Q: A histidine, one of several clustered together, marks the site on this target, a bacterial cupin domain protein. Here are the sequences.

Target: MPFIDIENMTPIEPLPGCRLRTPYGENLMLSHVDMDEGAAIPTHDHPHEQGGIVLKGKLELTIDGEARILEAGQMYIIPPNTPHKAVAVDGPAVALDVFSPVREDYAEAFNKYIPAD

Starting binder: GNKTIDFEKIKTLTDAVDTYDEIKRLKKEGNIEDYERLLKEYLQYFERYKEKNGKMPEFLSLI

This is the structural model for those sequences.
């Protein structure tokens, strides 16, 4: 399905205040992340290359130890296996991430909780 | 309350979502004591994981 109706997807919530919707294709995963004010994703890394953009609010993003507060419209690229962490600051935040290759466990979760039709 | 959850069995994003859904269900059922305790333990498990390993599990690399 090439057109994605993100607003009608039920998100998953693996941690309090962090809601995900992760539709995917053959080589790319889009991950819509909705974060409550002060919600934090502690330091992590993954082999998937990640690009992203802040859609709403402010996101303090630390990539390989360098911190920036990003506002709506600002973008980032996180190379494979690069440690990073994020915090929604001064209110809730929304970001769209793109991963390549597809994160297989996230694809499995998407298929389980979000109906195919 | 006395409900327990084995957080060491959480290995995937699906496991984490299911576990937190179970914890949230306790609140909806009115079992506030187990809800508050297990939510605290859930978050502490991942905090200790990060302290020990220097990073969160890959399946919680949410952004």
């Amino acid at each position: 399905m090439p057109f994605i109706d993100i607003e009608n997807m039920t998100p998953i919530e693996p941690l309090p205040g962090c809601r995900l919707r992760t539709p995917y294709g053959e080589n790319l995963m889009l991950s819509h992340v909705d974060m409550d004010e002060g919600a934090a994703i502690p330091t992590h890394d993954h082999p998937h290359e990640q690009g992203g953009i802040v859609l709403k609010g402010k996101l303090e993003l630390t990539i390989d130890g360098e911190a920036r507060i990003l506002e709506a419209g600002q973008m980032y690229i996180i190379p494979p296996n690069t440690p990073h962490k994020a915090v929604a600051v001064d209110g809730p935040a929304v970001a769209l991430d793109v991963f390549s290759p597809v994160r297989e466990d996230y694809a499995e979760a998407f298929n389980k909780y979000i109906p195919a039709d | 309350g006395n409900k327990t959850i084995d957080f060491e069995k959480i290995k995937t994003l699906t496991d984490a979502v299911d576990t937190y859904d179970e914890i949230k269900r306790l609140k909806k059922e009115g079992n506030i004591e187990d809800y508050e305790r297990l939510l605290k333990e859930y978050l502490q498990y991942f905090e200790r994981y990060k302290e020990k390993n220097g990073k969160m599990p890959e399946f919680l690399s949410l952004i």

How do they fit together?

A: Every structure and outcome here is a model's prediction, not a laboratory measurement. The binder's first helix lies against the target's I12 to P16 loop and the helix bearing Y113. Its second helix also meets that loop, and its tail runs past target H44, ending beside H84.

Q: The first mutant is K50A. Binder K50, in the second helix, rests against target P42. True or false: the mutant is predicted to outperform the start.

A: True, and it becomes the best design so far. A50 has no steady contact, but binder Y42 gains target L15, and binder L62 gains target C18. Removing the long lysine may let neighboring parts settle closer.

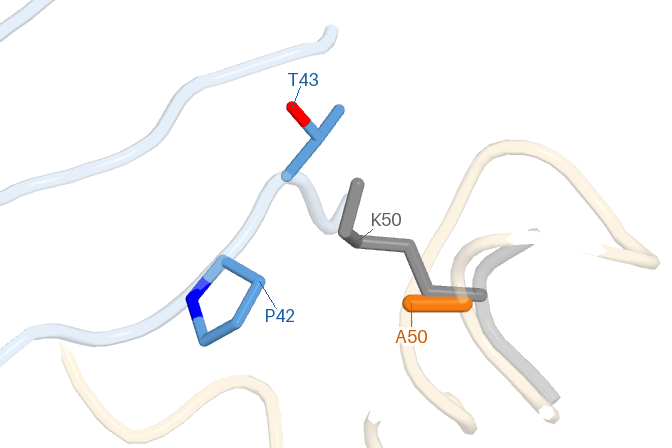
K50A beside target P42 and T43, with the old side chain gray, the new one orange and target residues blue. Here and below, any dashes link polar atoms that lie close in one sampled model; the description keeps to bonds found in a majority of the models.

Q: In the binder's tail, E58 lies against target H46, and its backbone hydrogen-bonds to target R103. Does E58D make the binder stick better?

A: No, predicted binding is far worse. D58 keeps the backbone bond but loses H46 and sits close to target D45. The like charges probably repel.

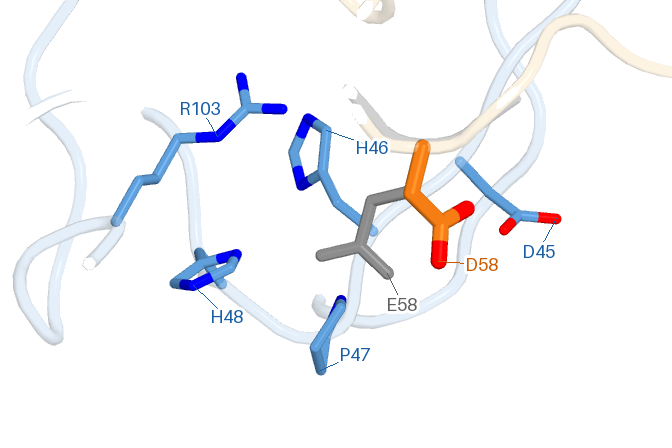
E58D near target D45, H46 and R103.

Q: In the first helix, V17 touches target I12, P14 and Y113, and K24 forms a salt bridge with target E13. Would a mutant with V17W and K24N beat the best design so far?

A: It is expected to fall far short. W17 shifts off P14 toward target P11 and E13, and N24 loses the bridge. Either the bulky ring or the missing charge could be responsible.

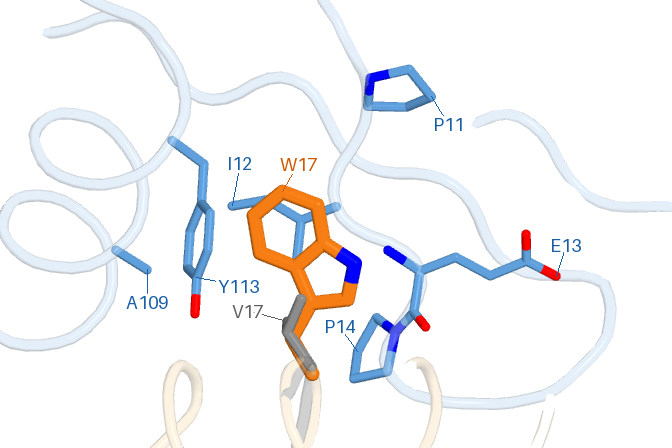
V17W among target P11, I12, E13, P14 and Y113.

Q: L13, in the same helix, nestles among target I12, P14, Y106 and A109. True or false: L13Y would come out ahead.

A: False, it is predicted to underperform. Y13 keeps those partners and adds target D105, while binder T14 trades target K112 for A109. A larger, more polar side chain may suit this greasy hollow less well.

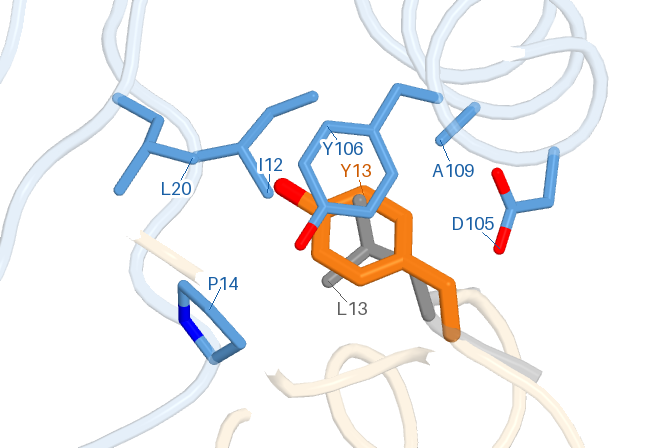
L13Y among target I12, P14, D105, Y106 and A109.

Q: Binder loop residue T12 has no steady contact. M56, in the tail, leans on target P42 and pairs backbones with target T43. Do T12S and M56Y together improve binding?

A: No, computed binding is much poorer. S12 grazes target D105. Y56 keeps P42 but loses the backbone pairing, and binder K55 and S61 each lose a contact with target D45. The ring may displace the tail, though neither substitution is tested alone.

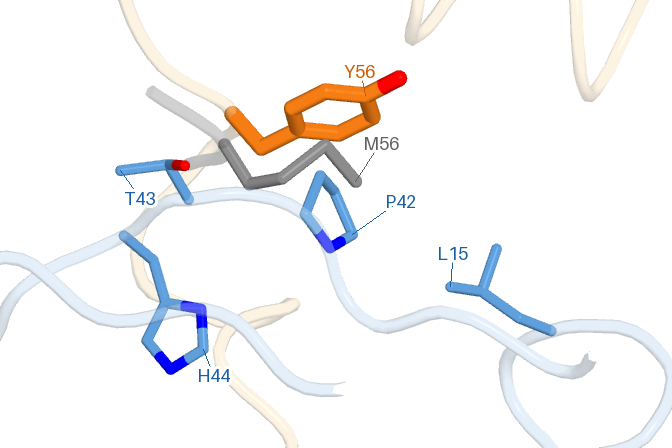
M56Y beside target P42, T43 and H44.

Q: D18, in the first helix, makes a salt bridge with target K112 and a hydrogen bond to target Y113. If built, would D18N beat the best design so far?

A: Probably not; they are predicted to be about even, and D18 stays. N18 loses both interactions, but binder D21 now hydrogen-bonds to Y113 and touches target A116, which may compensate.

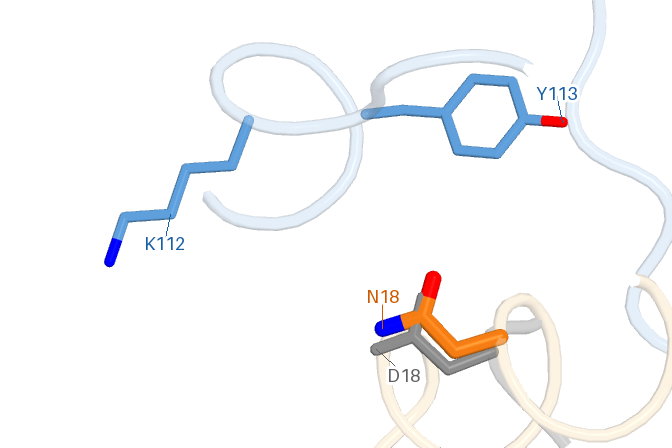
D18N near target K112 and Y113.

Q: S61, in the tail, touches target H44 and hydrogen-bonds to the backbone of target D45, while its own backbone bonds to target R103 and Y106. True or false: S61L would do better.

A: False, it trails badly in the predictions. L61 retains H44 and its own backbone bonds but has no hydroxyl for D45. Binder M56 also loses its pairing with target T43, suggesting that a small polar residue helps seat the tail.

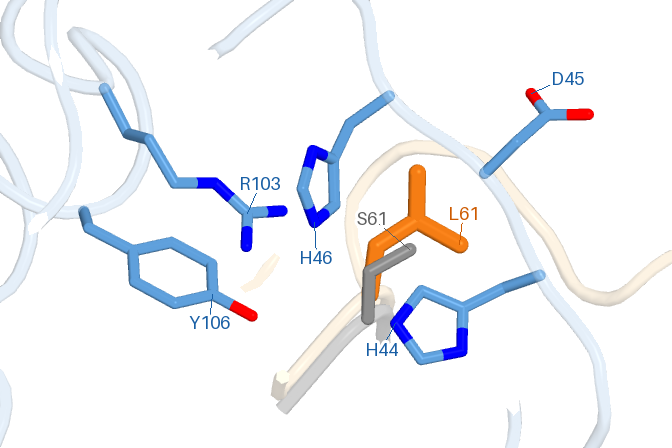
S61L among target H44, D45, R103 and Y106.

Q: Y20, in the first helix, covers target E13, L15 and P16, and binder E58 still meets target H46 and R103. Do Y20H and E58Q together tighten binding?

A: Yes, predicted binding improves, making this the best design so far. H20 gives up L15 but hydrogen-bonds to the backbone of E13, and binder L39 and Y42 close onto P16. Q58 keeps glutamate's contacts without a negative charge near target D45. Both plausibly help, but the credit cannot be divided.

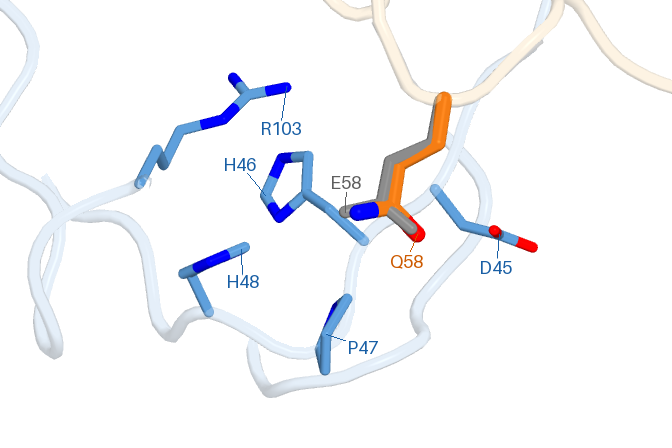
E58Q near target D45, H46 and R103.

Q: Binder T14 touches target A109, K112 and Y113, with a backbone hydrogen bond to Y113. Binder V17 meets target I12, P14 and Y113. Would T14I with V17L beat the new best?

A: It is expected to fall far behind. The mutant cannot be placed reliably on the target, so its contacts are unknown. This helix face may lack room for larger side chains.

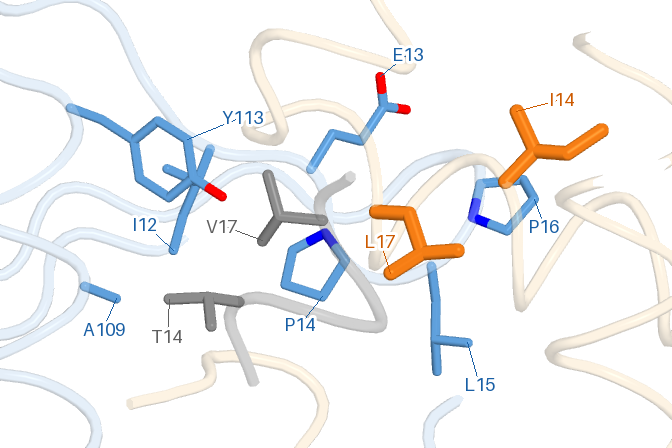
T14I and V17L laid onto the earlier design's pose, near target I12, P14, A109 and Y113.

Q: F46, in the second helix, only brushes target L15. True or false: F46E would outperform the best design so far.

A: False, the prediction is far worse. E46 sits against L15, putting a charge beside a hydrocarbon, and binder D18 loses its bridge to target K112. The phenylalanine may also support the binder's own fold.

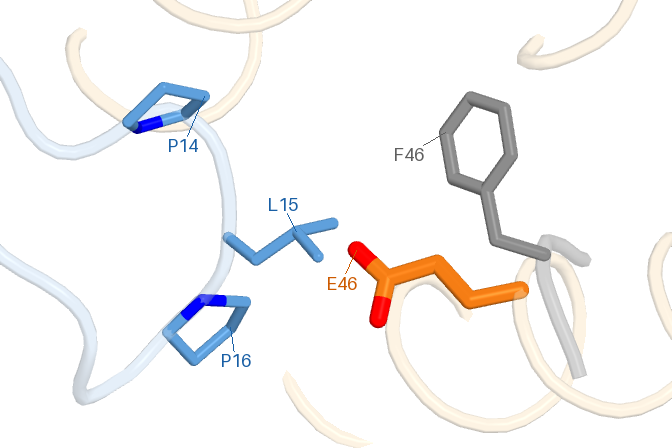
F46E beside target P14, L15 and P16.

Q: In that helix, L39 contacts target P16, and F46 skims target L15. Do L39F and F46V together help?

A: No, modelled binding drops sharply, and no dependable arrangement emerges. Losing the ring at 46 may again be costly, but added bulk at 39 could matter too.

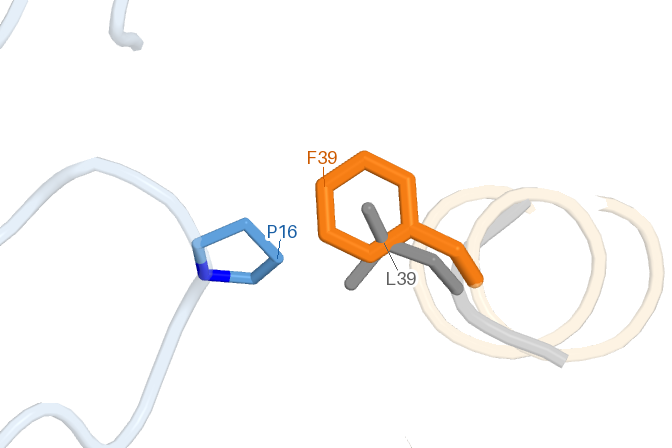
L39F beside target P16.

Q: Binder L13 sits among target I12, P14, Y106 and A109, and L60, in the tail, touches target L15. Would L13E with L60M come out on top?

A: It is predicted to lose by a wide margin. E13 on the binder loses I12, M60 adds P14, and binder F59 loses its backbone bond to Y106. Charge in a greasy hollow is a likely cause, though the methionine may contribute.

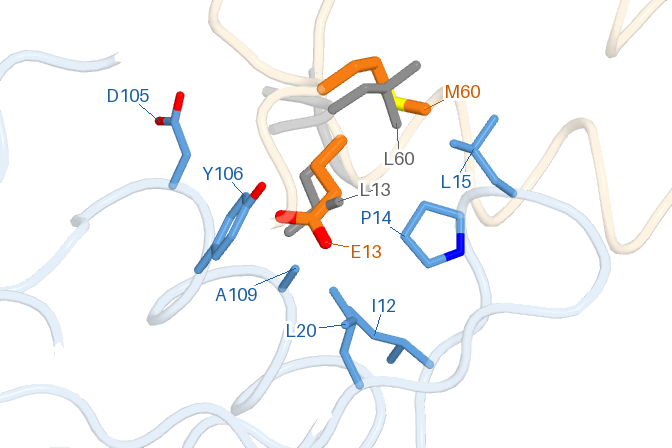
L13E and L60M near target I12, P14, L15, Y106 and A109.

Q: Binder Q58 lies against target H46, its backbone bonded to target R103. True or false: Q58K would bind better.

A: False, it is expected to bind worse. K58 forms a salt bridge with target D45 but gives up both earlier contacts. The new charge pair apparently fails to repay that loss.

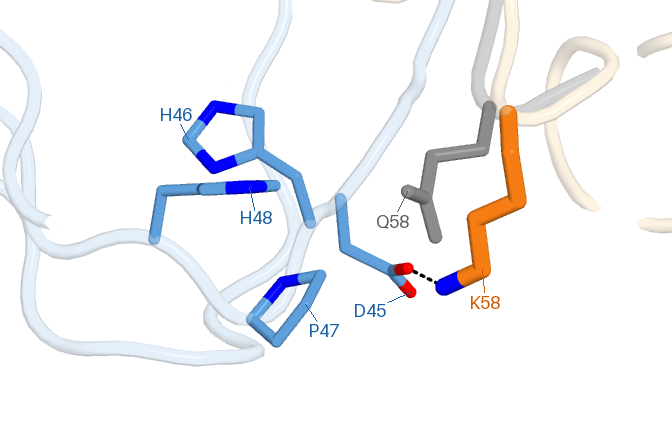
Q58K near target D45 and H46.

Q: A16, in the first helix, touches target P14. Does A16M strengthen binding?

A: No, it is predicted to weaken it greatly. M16 additionally reaches target L15, but binder Q58 loses target H46, and binder F59 loses its bond to target Y106. The longer side chain may crowd the tail out of position.

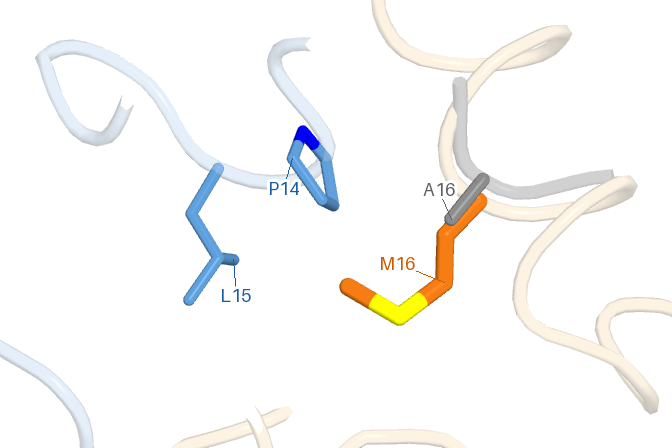
A16M beside target P14 and L15.

Q: L62, in the tail, is surrounded by target P14, L15, C18, L20, I41 and Y106. If built, would L62R beat the best design so far?

A: Probably not; it is computed to be far worse, with no trustworthy placement. A long, charged arginine is likely a poor match for this hydrophobic pocket.

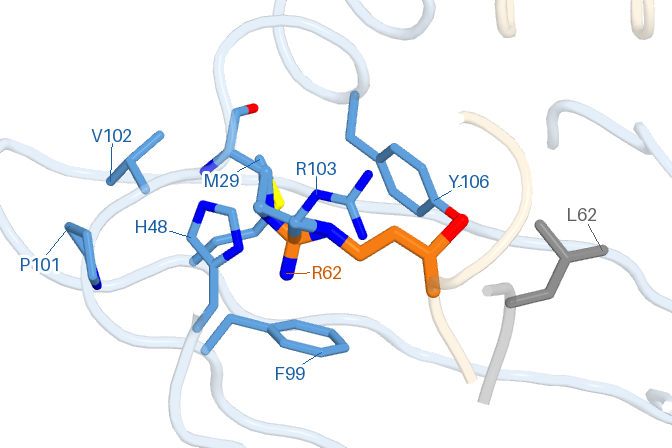
L62R with target M29, H48, F99, R103 and Y106.

Q: F59, also in the tail, hydrogen-bonds through its backbone to target Y106. True or false: F59Q would do better.

A: False, predicted binding falls steeply. Q59 loses the bond and only grazes target D105 and Y106, while binder Q58, L62 and I63 each shed a contact. The ring may hold the tail in shape, though the contacts alone don't establish that.

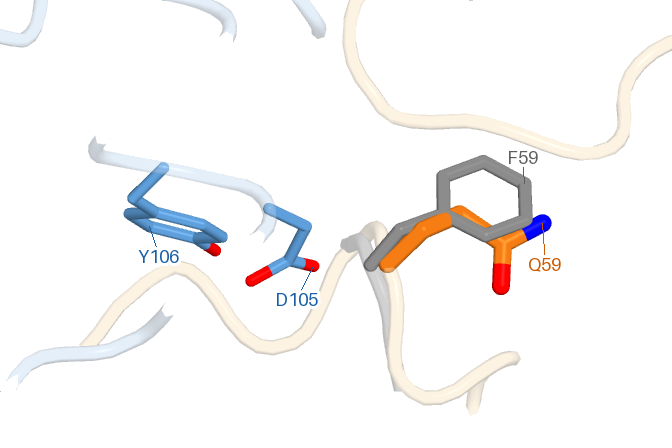
F59Q beside target D105 and Y106.

Q: Which design is best overall?

A: The one carrying K50A, Y20H and E58Q. It is predicted to bind better than the start, and its interface is modelled with confidence.

Final binder: GNKTIDFEKIKTLTDAVDTHDEIKRLKKEGNIEDYERLLKEYLQYFERYAEKNGKMPQFLSLI

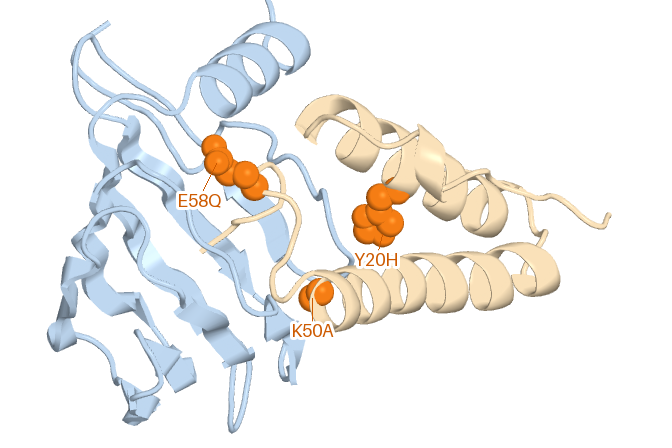
The whole final complex, with the target pale blue, the binder pale orange and side chains that differ from the start as orange spheres.

Q: So what does this target want from a binder?

A: The predictions favor a closely seated tail, with backbone hydrogen bonds to target T43, H44, H84, R103 and Y106. Binder L62 and I63 supply aliphatic side chains for the hydrophobic interior, although I63 is never varied. Position 61 favors a small hydroxyl-bearing residue and 59 its phenylalanine. At 58, beside target H46, neutral glutamine is in the best design, while aspartate and lysine do worse.

Around target P14, the predictions favor leucine at binder 13 and alanine at 16. T14 and V17 are best retained, though they are only changed in paired substitutions. H20, which arrives together with Q58, offers a hydrogen bond to the target loop. The second helix does well with phenylalanine at 46 and alanine at 50, and the salt bridge from binder D18 appears dispensable.

They disfavor extra bulk on the first helix's contact face, charges against hydrophobic surfaces, and substitutions that gain a contact at the expense of the tail's backbone bonds.